# Fitting a minibinder to a strand edge of DsbD

An exposed β-strand poses a mixed chemical problem: its backbone offers hydrogen bonds at a fixed spacing, while the side chains around it range from oily to charged. The target here, a thiol:disulfide interchange protein DsbD N-terminal domain-containing protein from an Acidobacteriota bacterium, presents such a site to a 73-residue minibinder. Every structure and binding outcome below comes from computation, not from experiment.

Target sequence: MRPFAAALIVLAPAAAMAISDHFAVSAAYVPPAKPRAAASVAVTFIANDPDVKINQEPAPRLKLDPEQSVLVDRQAPPAPLKGDSAGEPKYLDPSLPVAFPVALNPKAPKGEQPVKGTVTYFYCSKREGWCKKGSSEVAFTVAVP

Starting binder, the first working design: QSRSTEITIPGPGGDLTIRLRRLPDGTLEAKINISDGFTPRPVPSDNDDDPDVMTFEVKRADGSKLRVTASLP

## The paired strand and the nearby loop

Binder Leu28 lies against target Lys133, and their backbones hydrogen-bond. Does glutamate in place of Leu28 weaken binding?

Prediction: Yes, greatly. No reliable bound arrangement emerges. Leucine may be needed to support the binder's strand, a job that an acid could do poorly even near a lysine.

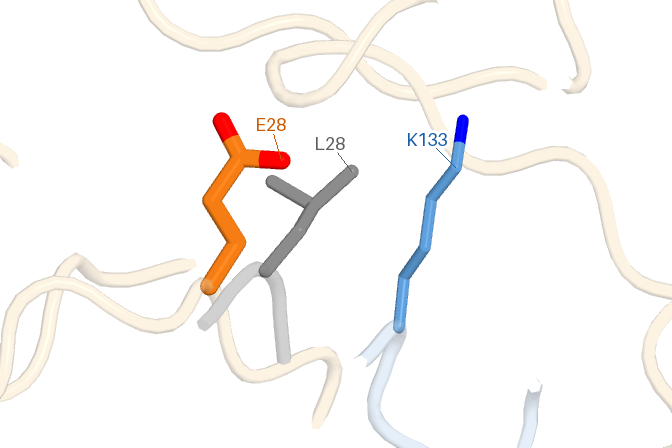
Glutamate in place of binder Leu28 beside target Lys133, with the old side chain gray, the new one orange and the target blue. Throughout, dashed lines are the polar contacts of just the one model drawn; the text goes by what most predictions agree on, which may be fewer bonds.

Binder Lys31 rests on target Trp130, and binder Asp49 forms a salt bridge with target Arg61. With asparagine in place of Lys31 and tryptophan in place of Asp49, would binding suffer?

Prediction: Yes, severely. Asn31 only grazes target Gly129 and Trp130, while Trp49 spreads over target Arg61, Leu62, Lys63 and Thr120. The new packing may not repay the lost charge pair, though either substitution could be responsible.

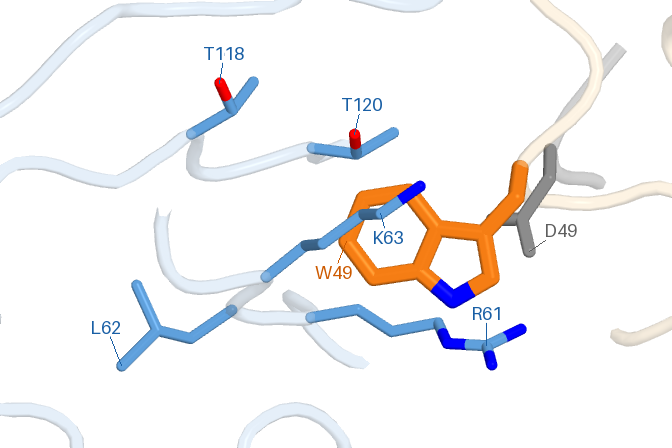
Tryptophan in place of binder Asp49, with target Arg61, Leu62, Lys63 and Thr120.

Binder Arg41 touches target Pro89, and binder Asp49 pairs with target Arg61. Should I worry that glutamine in place of Arg41 and glutamate in place of Asp49 might wreck binding?

Prediction: No, they seem to leave binding alone. Gln41 still meets Pro89 and Glu49 keeps the salt bridge, suggesting that an acid of either length serves. Neither substitution is kept.

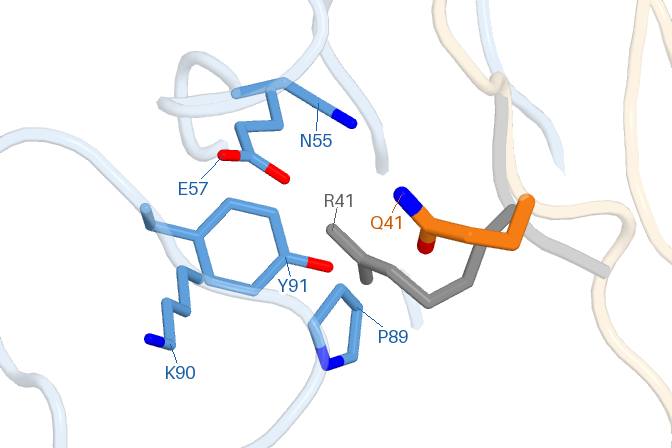
Glutamine in place of binder Arg41, with target Asn55, Glu57 and Pro89.

## Around the target's cysteines and lysines

Binder Met54 nestles against target Lys132 and Lys133. Does lysine in place of Met54 make a weaker binder?

Prediction: Yes, a far weaker one, with no dependable placement on the target. A likely reason is that a positive charge replaces a nonpolar side chain beside the target's own lysines.

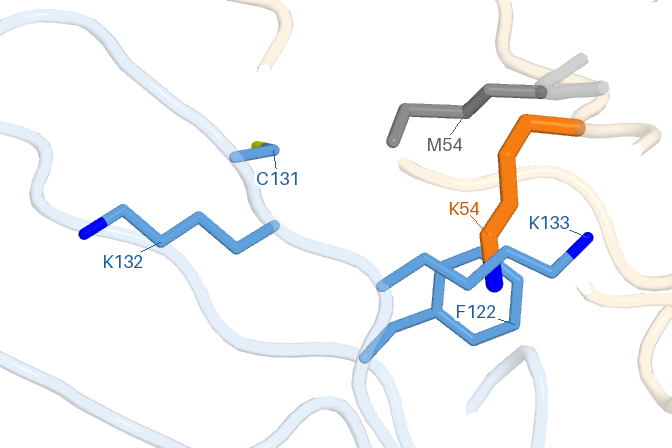
Lysine in place of binder Met54, overlaid on the earlier pose, with target Phe122, Cys131, Lys132 and Lys133.

Binder Ala30 pairs its backbone with target Cys131, while binder Pro42 sits against target Pro58, Phe122, Cys124 and Cys131. With lysine in place of Ala30 and valine in place of Pro42, would binding suffer?

Prediction: Yes, badly. The complex is too uncertain for its contacts to be read. Added positive charge near the target's lysines may be unwelcome, but this design cannot separate the substitutions.

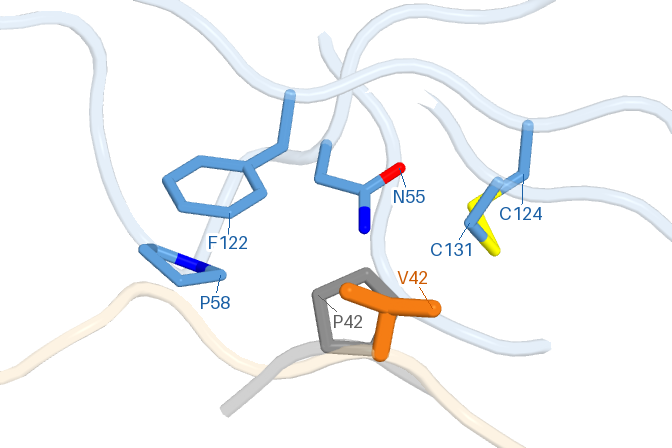
Valine in place of binder Pro42, overlaid on the earlier pose, with target Pro58, Phe122, Cys124 and Cys131.

Binder Ala30 bonds to the backbone of target Cys131, and binder Arg41 meets target Pro89. Is there reason to worry about glutamate in place of Ala30 and tyrosine in place of Arg41?

Prediction: No, binding looks much the same. Glu30 keeps the backbone bond and leans on Cys131, and Tyr41 still meets Pro89. Binder Thr39 reaches target Gly129, while target Lys133 loses its packing with binder Leu28 and its bond to binder Asn47. Gains and losses may cancel, and the working design stays as it is.

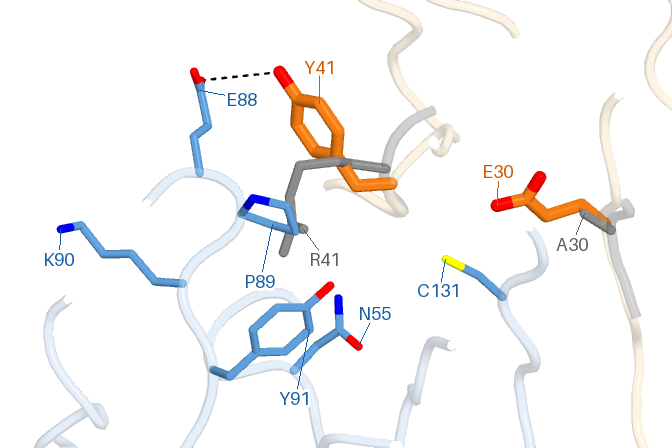
Tyrosine in place of binder Arg41 and glutamate in place of Ala30, with target Pro89, Tyr91 and Cys131.

## The rim of the interface

Binder Ile34 touches target Gly129, and the backbone of binder Asn47 hydrogen-bonds to target Lys133. Do glutamate in place of Ile34 and tyrosine in place of Asn47 weaken binding?

Prediction: No, they strengthen it, and both enter the working design. Glu34 has no lasting contact with the target, and Tyr47 makes the same backbone bond as before. The contacts do not explain the gain, and neither substitution can be credited alone.

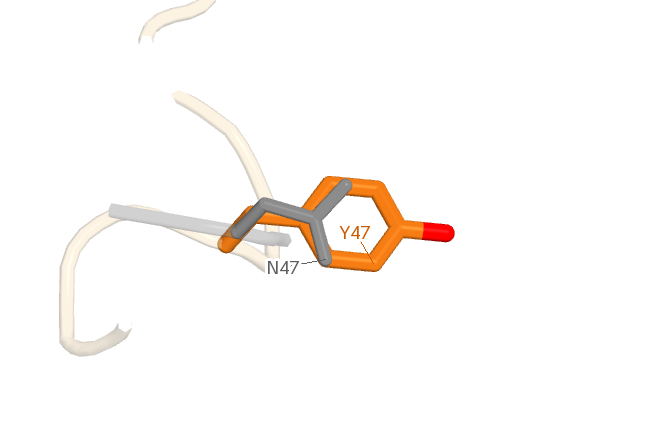
Tyrosine in place of binder Asn47, with no target residue near enough to draw.

Binder Glu6, on the first strand, has no regular partner on the target. With arginine in place of Glu6, would binding suffer?

Prediction: No, it would hold steady. Arg6 finds no partner either, which probably explains why the charge reversal matters little. Glu6 stays.

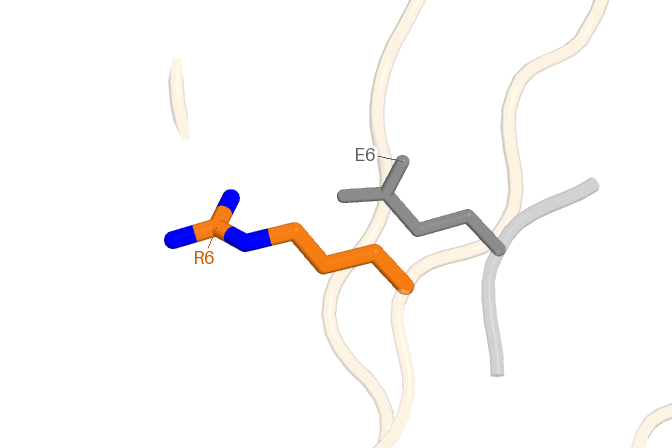
Arginine in place of binder Glu6, with no target residue within drawing range.

## The nonpolar patch and its surroundings

In the working design, binder Ala30 pairs with target Cys131 and binder Met54 rests on target Lys132. I'm worried about methionine in place of Ala30 and glutamine in place of Met54. Should I be?

Prediction: Yes, binding is expected to worsen sharply. Met30 keeps the backbone bond and touches target Phe122, Cys131, Lys132 and Lys133, while Gln54 moves to Phe122. Binder Glu29, Pro42 and Tyr47 lose contacts with target Trp130, Cys124 and Lys133, respectively. Crowding by Met30, the polarity of Gln54, or both may outweigh the added packing.

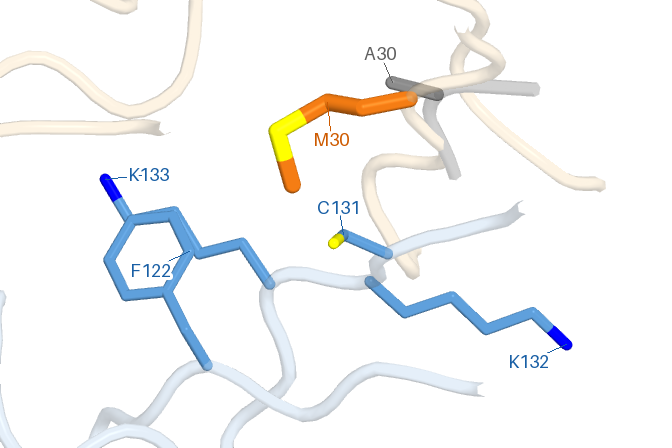
Methionine in place of binder Ala30, with target Phe122, Cys131, Lys132 and Lys133.

Binder Pro42 covers target Pro58, Phe122, Cys124 and Cys131, and binder Pro44 meets target Glu57 and Pro58. Do phenylalanine in place of Pro42 and arginine in place of Pro44 make a weaker binder?

Prediction: Yes, much weaker. Phe42 reaches only the cysteines, and Arg44 scarcely brushes Glu57. The binder shifts, bringing its Asp25 near the like-charged target Asp21. The larger side chains may not fit where the prolines sit.

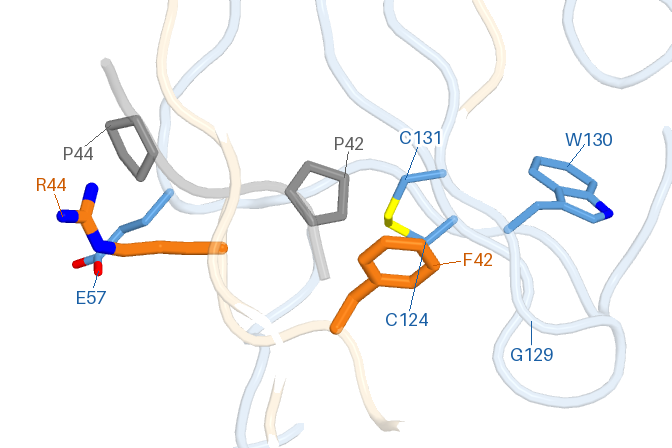
Phenylalanine in place of binder Pro42 and arginine in place of Pro44, with the old binder overlaid on the new pose beside target Glu57, Cys124 and Cys131.

Binder Pro42 thus remains against target Pro58, Phe122, Cys124 and Cys131. With valine in place of Pro42 as the only substitution, would binding suffer?

Prediction: No, it would improve, and Val42 joins the working design. Valine keeps those contacts except Cys124. Binder Lys31 and Ile32 gain hydrogen bonds to the backbones of target Glu128 and Gly129, and binder Arg41 gains a salt bridge with target Glu57, although some packing against target Trp130 and Lys133 goes. Compact and well suited to strands, valine may seat the binder better. This also points to Lys30 as the trouble in the earlier pairing, though that design had a different background.

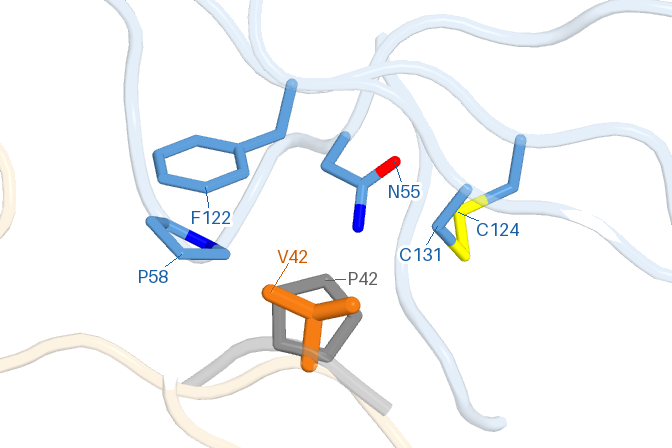
Valine in place of binder Pro42, with target Pro58, Phe122, Cys124 and Cys131.

Binder Thr39 makes no persistent contact with the target. Should I worry that arginine in place of Thr39 might spoil binding?

Prediction: No, binding appears unaffected. Arg39 also stays free of the target, so its charge probably adds little. The substitution is set aside.

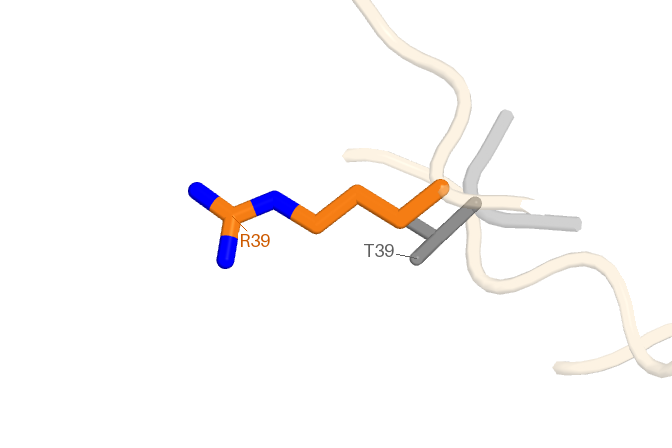
Arginine in place of binder Thr39, with no target residue close enough to show.

## The acidic loop and the binder's sheet

Binder Ile32 pairs its backbone with target Gly129. Binder Asp48 leans on target Phe122 and bonds through its backbone to target Lys133. Do asparagine in place of Ile32 and serine in place of Asp48 weaken binding?

Prediction: Yes, by a wide margin. The backbone bonds survive, but Ser48 leaves Phe122 and the binder shifts, losing its bonds to target Glu128 and Glu57 and the contact between its Val42 and target Pro58. One or both original side chains probably help set its position.

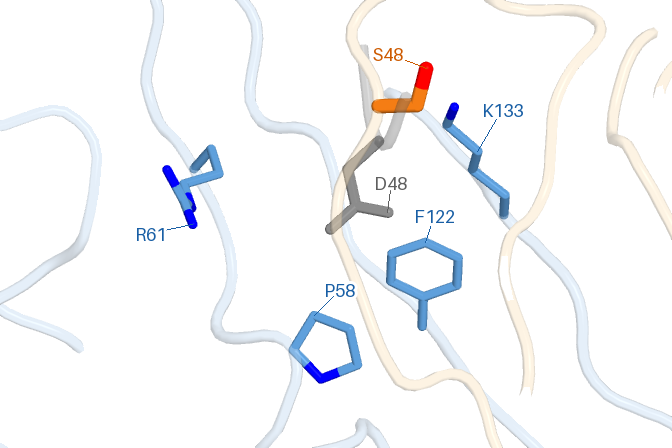
Serine in place of binder Asp48, with target Pro58, Arg61, Phe122 and Lys133.

Binder Glu29 lies along target Lys132, and the backbone of binder Asp50 bonds to target Lys133. With asparagine in place of Glu29 and proline in place of Asp50, would binding suffer?

Prediction: Yes, heavily. Asn29 still touches Lys132, but Pro50 loses hold of the target. The binder moves, its Tyr47 reaching target Pro58 and Ala59 as its Leu28 unpairs from Lys133. Proline may distort the loop, and removing acids near the lysines may add to the cost.

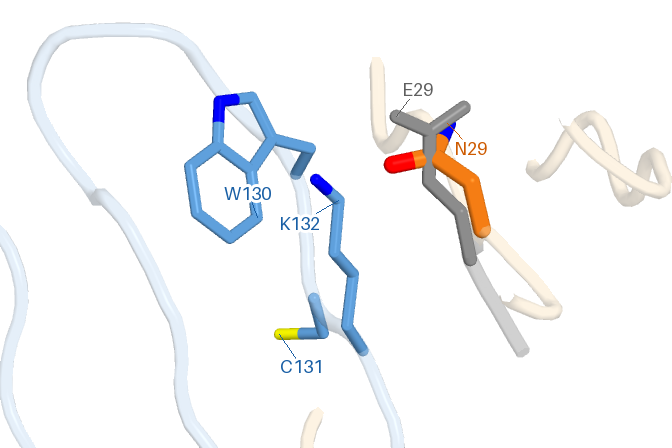
Asparagine in place of binder Glu29, with target Trp130, Cys131 and Lys132.

Binder Lys59 has no stable contact with the target. Is arginine in place of Lys59 cause for worry?

Prediction: No, binding should stay about level. Arg59 keeps the charge and likewise engages nothing on the target, so little presumably changes. Lys59 stays.

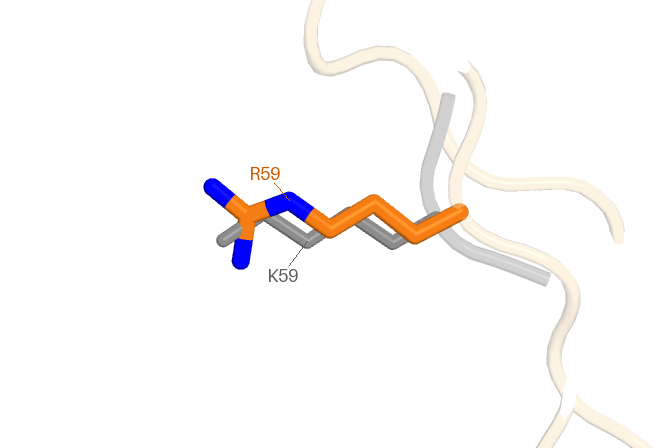
Arginine in place of binder Lys59, with no target residue near enough to appear.

Binder Leu28 and Val53 both hydrogen-bond through their backbones to target Lys133. Do lysine in place of Leu28 and alanine in place of Val53 make a weaker binder?

Prediction: Yes, far weaker, and no trustworthy complex emerges. One or both nonpolar side chains may brace the backbone that meets Lys133. Since designs with either charge at binder position 28 fare poorly, losing leucine is a plausible shared cause.

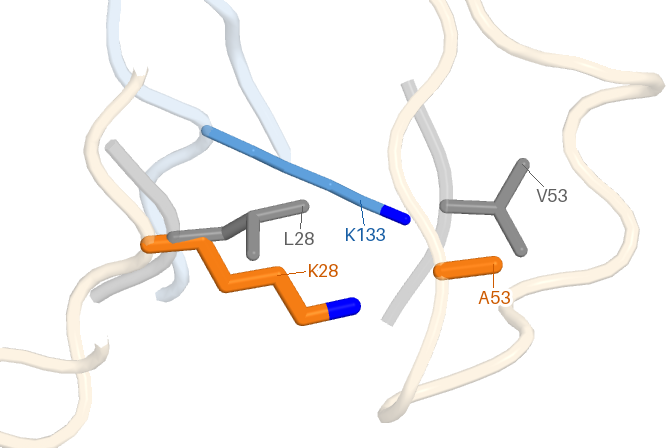
Lysine in place of binder Leu28 and alanine in place of Val53, with target Lys133.

## The whole interface

The best design overall carries glutamate in place of Ile34, valine in place of Pro42 and tyrosine in place of Asn47. It is predicted to bind far better than the start, with a confidently modelled interface.

Final binder: QSRSTEITIPGPGGDLTIRLRRLPDGTLEAKINESDGFTPRVVPSDYDDDPDVMTFEVKRADGSKLRVTASLP

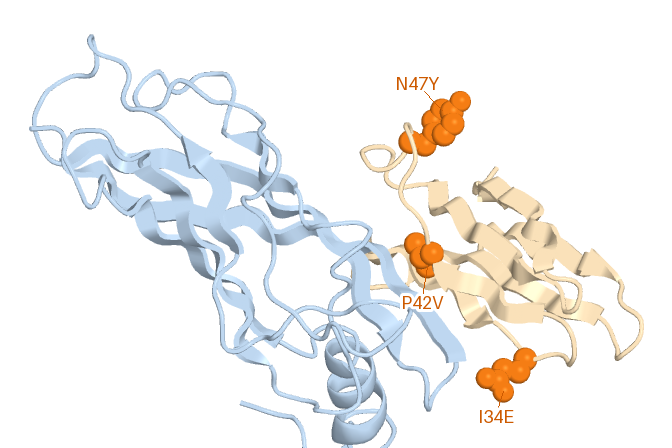
The final complex, with the target pale blue, the binder pale orange and the side chains that differ from the start as orange spheres.

What does this target want from a binder? The predictions favor a strand whose positions 28, 30 and 32 pair with the backbones of target Lys133, Cys131 and Gly129. Leucine suits position 28 and isoleucine is the safer choice at 32, while 30 takes alanine or, in one combination, glutamate. They also favor compact valine at binder position 42 against target Pro58, Phe122 and Cys131, and methionine at 54 beside the target's lysines.

In the binder's loop, the favored designs keep Pro44, Asp48 against target Phe122, an acid at 49 for target Arg61, and backbone bonds to target Lys133. Binder Glu34 and Tyr47 are supported only as a pair, and positions 6, 39 and 59 tolerate arginine without predicted gain.

The predictions argue against charge at binder position 28 and lysine at 54. With less certainty, because these substitutions come in pairs, they also discourage lysine or methionine at 30, bulky residues at 42 and 44, and replacing the loop's acids with serine, tryptophan or proline.